Nanobody design against a Ktedonobacterales polyketide cyclase/dehydrase/lipid transport protein

Target sequence: MRVEKCIVIQRPVEEVYAFVTDMRNVTRWTPATEIRQVDKGPLCVGKRYVQAGEFFNRRMELTTEVTEYQPPSVFAFKAIAGPVPLSTKMLFTSIPQGTQVTMIGEGEPGPLFKLAGPLLTLVLRKQIDTQLDVLKRLLEEKE

Starting nanobody, numbered sequentially along the chain: QVQLQESGGGLVQAGGSLRLSCAASGNNSSTYNIGWYRQAPGKEREFVAAIIGTNIFYYADSVKGRFTISRDNAKNTVYLQMNSLKPEDTAVYYCGSLIDEYWGQGTQVTVSS

All structures and binding effects reported here come from prediction rather than measurement.

Step 1. The binder's CDR3 takes two mutations, I to T at position 99 and E to K at position 101. I99 rests on target F56 and M60, and E101 on target P111 and L112. The variant is predicted to perform far worse than the starting design, which remains the reference. No reliable pose emerges. Either the lost hydrophobic surface or the reversed charge could be responsible.

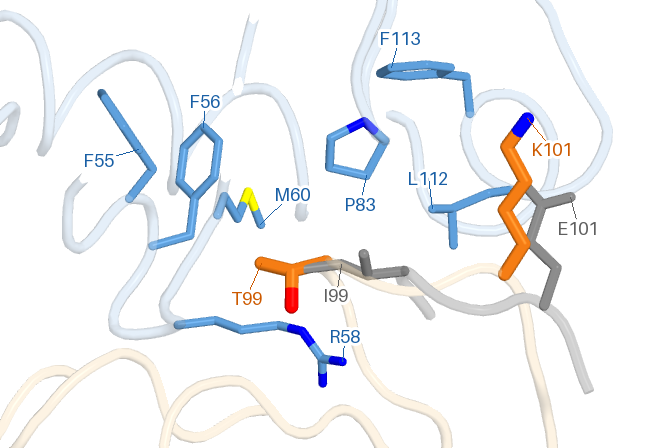
Positions 99 (I to T) and 101 (E to K) near target F56, M60 and L112, with old side chains gray, new ones orange and target residues blue. Here and below, any dashes link polar atoms that lie close in one sampled model; some don't hold up in repeat predictions, and the text doesn't count them.

Step 2. The mutation is Y to K at position 102, a CDR3 residue that only grazes target L112. This variant is expected to bind more strongly than the reference and replaces it. The lysine stays just as peripheral, and binder I52 loses its contact with target F113, so the contacts do not explain the gain.

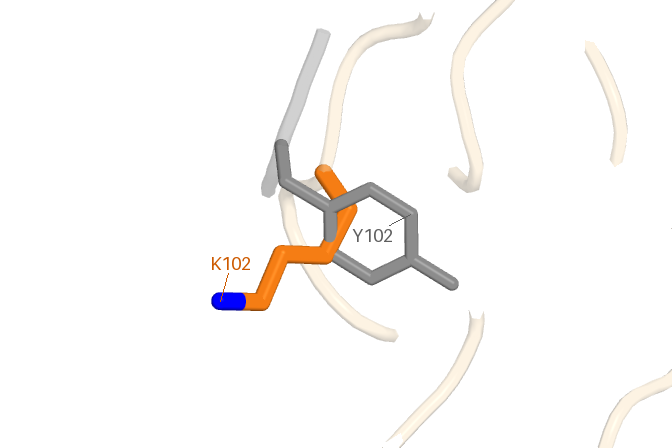
Y to K at position 102, with no target residue close enough to draw.

Step 3. In CDR3, L to I at position 98 alters a side chain lying against target L112 and F113. The mutation is predicted to reduce affinity and is dropped. Isoleucine keeps both partners, while binder I99 trades target F113 for M60. Branching next to the backbone may suit this hydrophobic patch less well and nudge the loop.

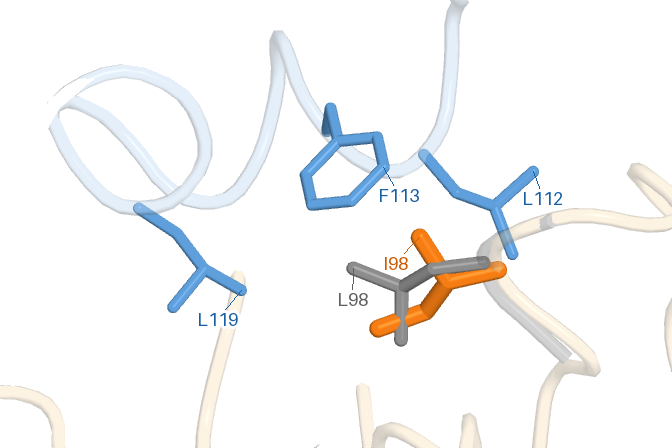
L to I at position 98, with target L112, F113 and L119.

Step 4. S to M at position 97 enlarges a CDR3 residue that hardly reaches target L112. In the modelled complex, this change lowers affinity sharply. Methionine adds no real contact of its own, binder L98 loses target L112, and binder I99 gains target M60. The extra bulk probably displaces the neighboring residues.

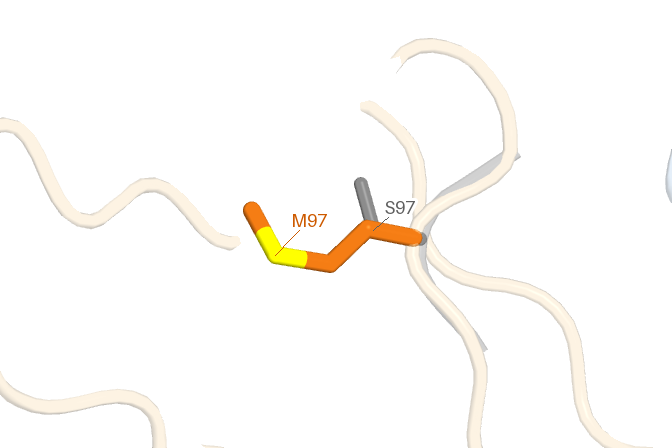
S to M at position 97, with no target residue within drawing range.

Step 5. CDR1 receives N to W at position 28 and S to L at position 30. N28 brushes target R58 and R59, and S30 brushes target N57. The pair is predicted to fare much worse than the reference, and the complex has no dependable model. Large hydrophobic groups may be ill suited to this polar edge, though the two effects cannot be separated.

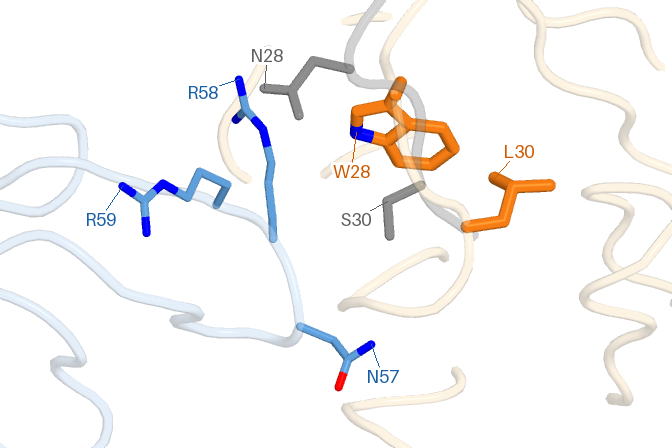
Positions 28 (N to W) and 30 (S to L) laid onto the reference pose, with target N57, R58 and R59.

Step 6. S to V at position 97 accompanies L to W at position 98. S97 barely meets target L112, while L98 sits against target L112 and F113. Far weaker binding is expected, and the binder cannot be placed with confidence. Both side chains grow, so crowding is plausible at either.

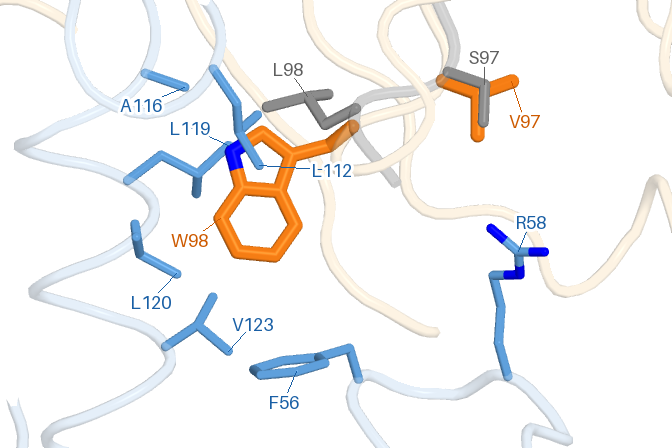
Positions 97 (S to V) and 98 (L to W), with target F56, L112 and L119.

Step 7. The mutations are Y to N at position 58, in CDR2, and L to G at position 98. Binder Y58 covers target P118 and L119, and L98 contacts target L112 and F113. Together they are predicted to reduce affinity severely, leaving no trustworthy pose. Stripping nonpolar surface from two loops at once likely leaves too little to hold the target's helical face.

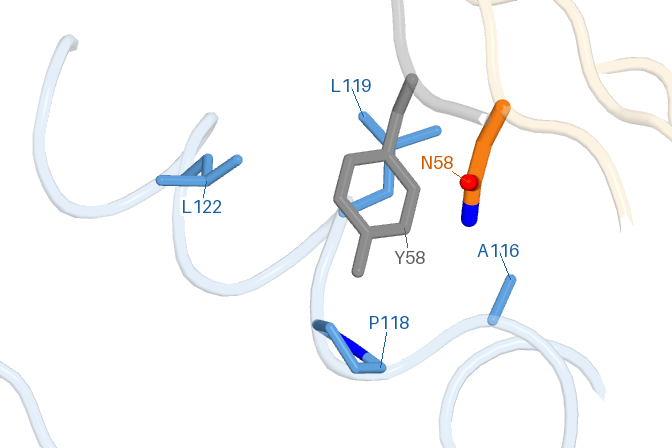
Y to N at position 58, with target A116, P118, L119 and L122.

Step 8. L to D at position 98 puts an acid where leucine meets target L112 and F113. For the complex, this is computed to be a large loss of affinity. No convincing pose is found. A carboxylate would probably have to shed water among hydrophobic side chains that offer little in return.

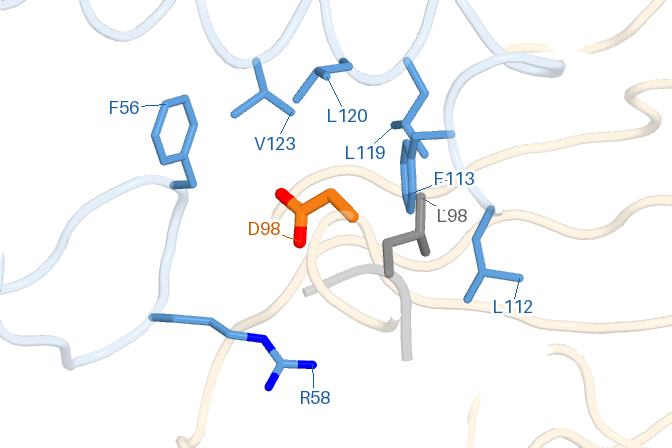
L to D at position 98, with target L112, F113 and L119.

Step 9. Y to R at position 32, in CDR1, comes with S to P at position 97. Y32 leans on target N57, and S97 skims target L112. The variant is predicted to perform far below the reference, and its placement is uncertain. Arginine could be repelled by target R58, or proline could distort the base of CDR3.

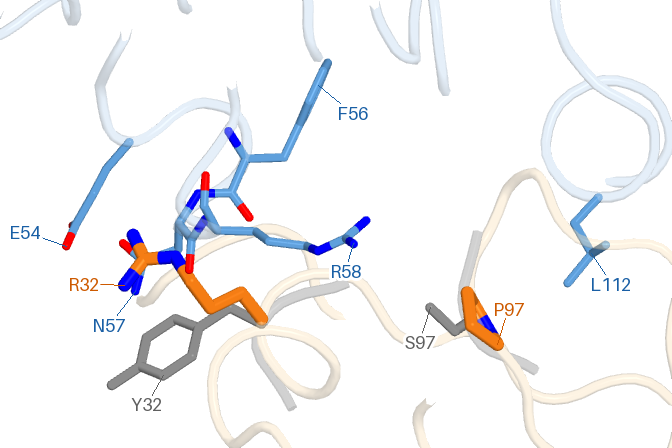
Positions 32 (Y to R) and 97 (S to P) laid onto the reference pose, with target N57, R58 and L112.

Step 10. I to V at position 52 shortens a CDR2 side chain touching target F56, L119 and V123. Binding is expected to be about level with the reference, which keeps its isoleucine. Valine retains target L119 and V123 but loses F56, and binder I99 picks up target M60. A slightly smaller hydrophobic residue apparently suffices here.

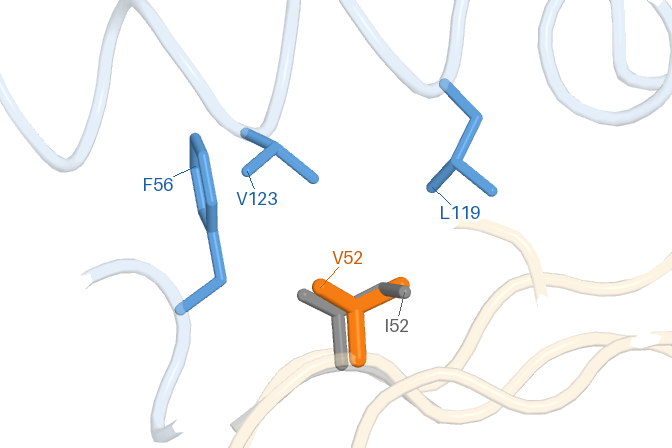
I to V at position 52, with target F56, L119 and V123.

Step 11. CDR2 takes I to V at position 56 and Y to M at position 58. I56 lies along target V123 and K126, and Y58 along target P118 and L119. The predicted effect is a steep drop in affinity, with no reliable pose. Both replacements are nonpolar, which suggests that size and shape also matter at one or both sites.

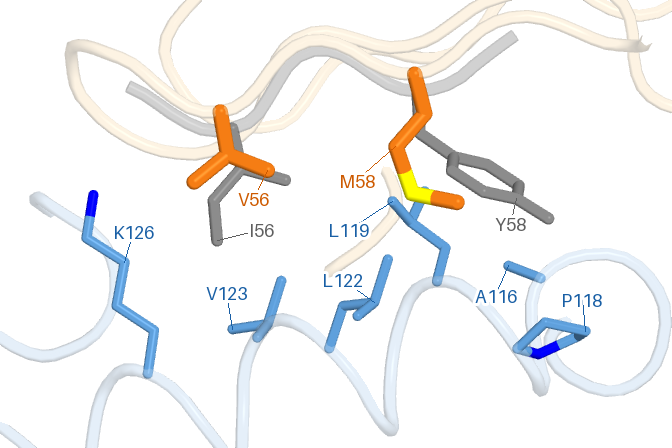
Positions 56 (I to V) and 58 (Y to M), with target P118, L119, V123 and K126.

Step 12. N to E at position 28 is paired with Y to I at position 58. N28 lightly touches target R58 and R59, while binder Y58 rests on target P118 and L119. In complex with the target, the pair is computed to weaken binding greatly. Without a credible pose, there is no evidence that glutamate pairs with the arginines. Losing the ring may be the larger cost, but this step does not isolate it.

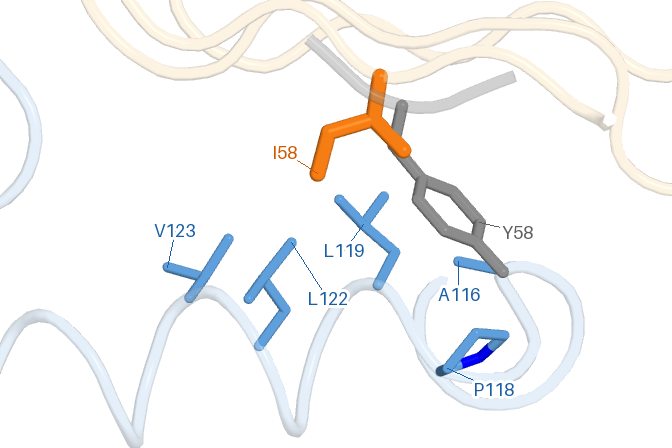
Y to I at position 58, with target P118, L119 and L122.

Step 13. Two aspartates enter CDR2, N to D at position 55 and Y to D at position 58. N55 just reaches target K126, and Y58 contacts target P118 and L119. The variant is predicted to do far worse than the reference. D55 forms a salt bridge with target K126, D58 keeps only target L119, and binder I99 gains target P83. The new ion pair probably cannot offset replacing a ring with a charge on a nonpolar surface.

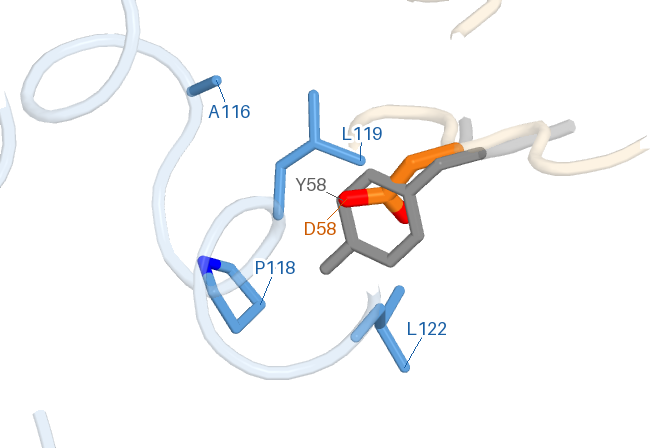
Y to D at position 58, with target A116, P118, L119 and L122.

Step 14. D to W at position 100 replaces the CDR3 residue that forms a salt bridge with target R58. Much weaker binding is expected, and no pose is well supported. Tryptophan can stack against arginine in general, but here it apparently cannot substitute for the charge, and its bulk may also interfere.

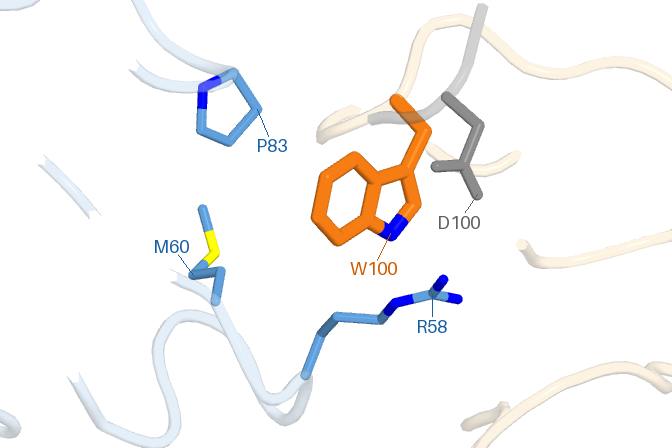
D to W at position 100, with target R58, M60 and P83.

Step 15. Y to F at position 32 joins I to N at position 52. Y32 touches target N57, and I52 touches target F56, L119 and V123. The combination is predicted to be strongly affinity-reducing, and the binder shifts. F32 now meets target T27 and R28, while N52 hydrogen-bonds to the target backbone at T30, P31 and A32. Framework Y37 of the binder loses its hydrogen bond to the backbone of target L112 and its packing against L112 and L115. A polar residue at 52 may destabilize the original hydrophobic interface, though neither mutation is tested alone.

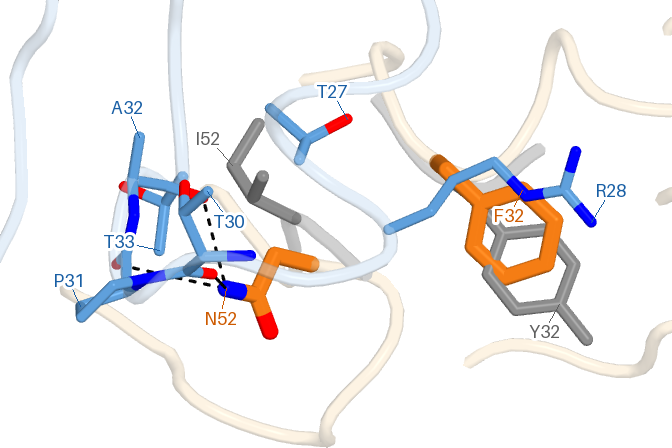
Positions 32 (Y to F) and 52 (I to N), with the reference binder overlaid on the variant's pose near target T27, R28, P31 and A32.

Step 16. Y to V at position 58 changes only the residue covering target P118 and L119. The modelled result is a large loss of affinity, with no dependable pose. This isolates the tyrosine's importance. Its broad ring probably covers the helix surface better than a smaller or nonaromatic side chain, consistent with the paired N, M, I and D variants.

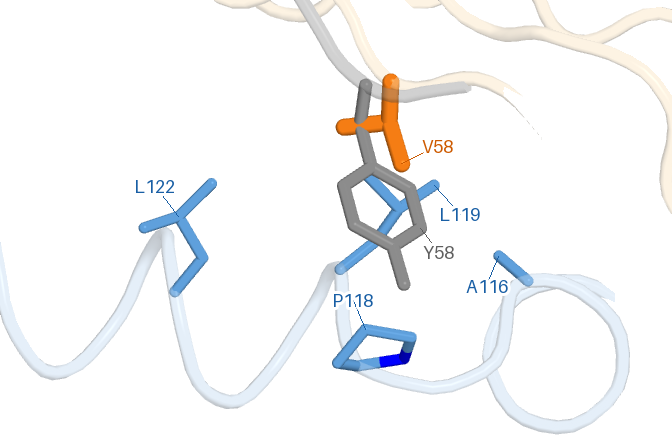
Y to V at position 58, with target P118, L119 and L122.

Step 17. D to G at position 100 removes the side chain paired with target R58. The variant is predicted to perform far worse than the reference, and its position on the target is unresolved. Since both a large and a minimal replacement are costly, the lost salt bridge is the likeliest shared cause.

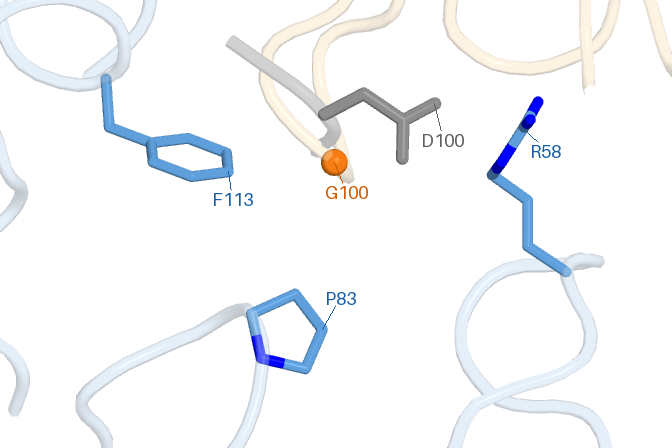
D to G at position 100, with target R58, P83 and F113.

Step 18. N to S at position 28 comes with L to M at position 98. N28 grazes target R58 and R59, and L98 lies against target L112 and F113. The variant is expected to bind more strongly and becomes the reference. S28 makes no steady contact, while M98 keeps both partners and adds target L119. Elsewhere in the binder, S29 meets target R58, I52 regains target F113, and N55 hydrogen-bonds to target K126. Flexible, unbranched methionine may fill the patch better, but the gain belongs to the pair.

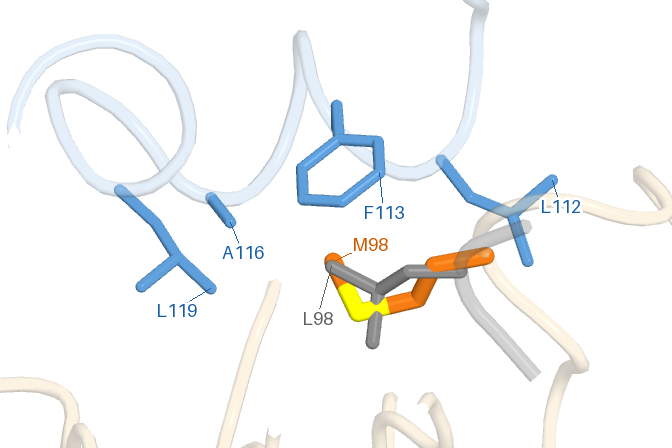
L to M at position 98, with target L112, F113, A116 and L119.

The best design comes from step 18 and carries N to S at position 28, L to M at position 98 and Y to K at position 102. It is predicted to bind far better than the start, with moderate confidence in the modelled interface.

Final sequence: QVQLQESGGGLVQAGGSLRLSCAASGNSSSTYNIGWYRQAPGKEREFVAAIIGTNIFYYADSVKGRFTISRDNAKNTVYLQMNSLKPEDTAVYYCGSMIDEKWGQGTQVTVSS

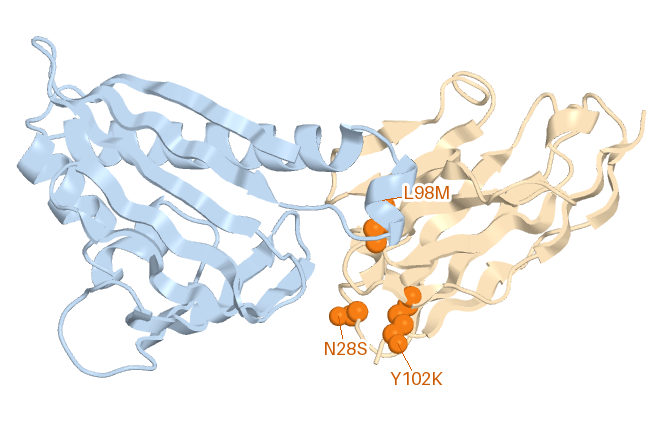
The final complex, with the target pale blue, the binder pale orange and side chains that differ from the start as orange spheres.

The predictions favor a binder that covers the target's hydrophobic helical face from L112 to V123. Binder position 98 suits methionine or leucine, 58 suits tyrosine, and 52 accepts isoleucine or valine. Binder Y37, F47 and W103 add framework contacts but are never varied, and I56, I99 and E101 are changed only in pairs, so their individual needs remain open. At the polar edge, the predictions favor aspartate at binder position 100, paired with target R58. They also favor serine at 97 and lysine over tyrosine at 102, the latter for no evident reason. They argue against bulk at 97, isoleucine or an acid at 98, losing the ring at 58, and removing the charge at 100.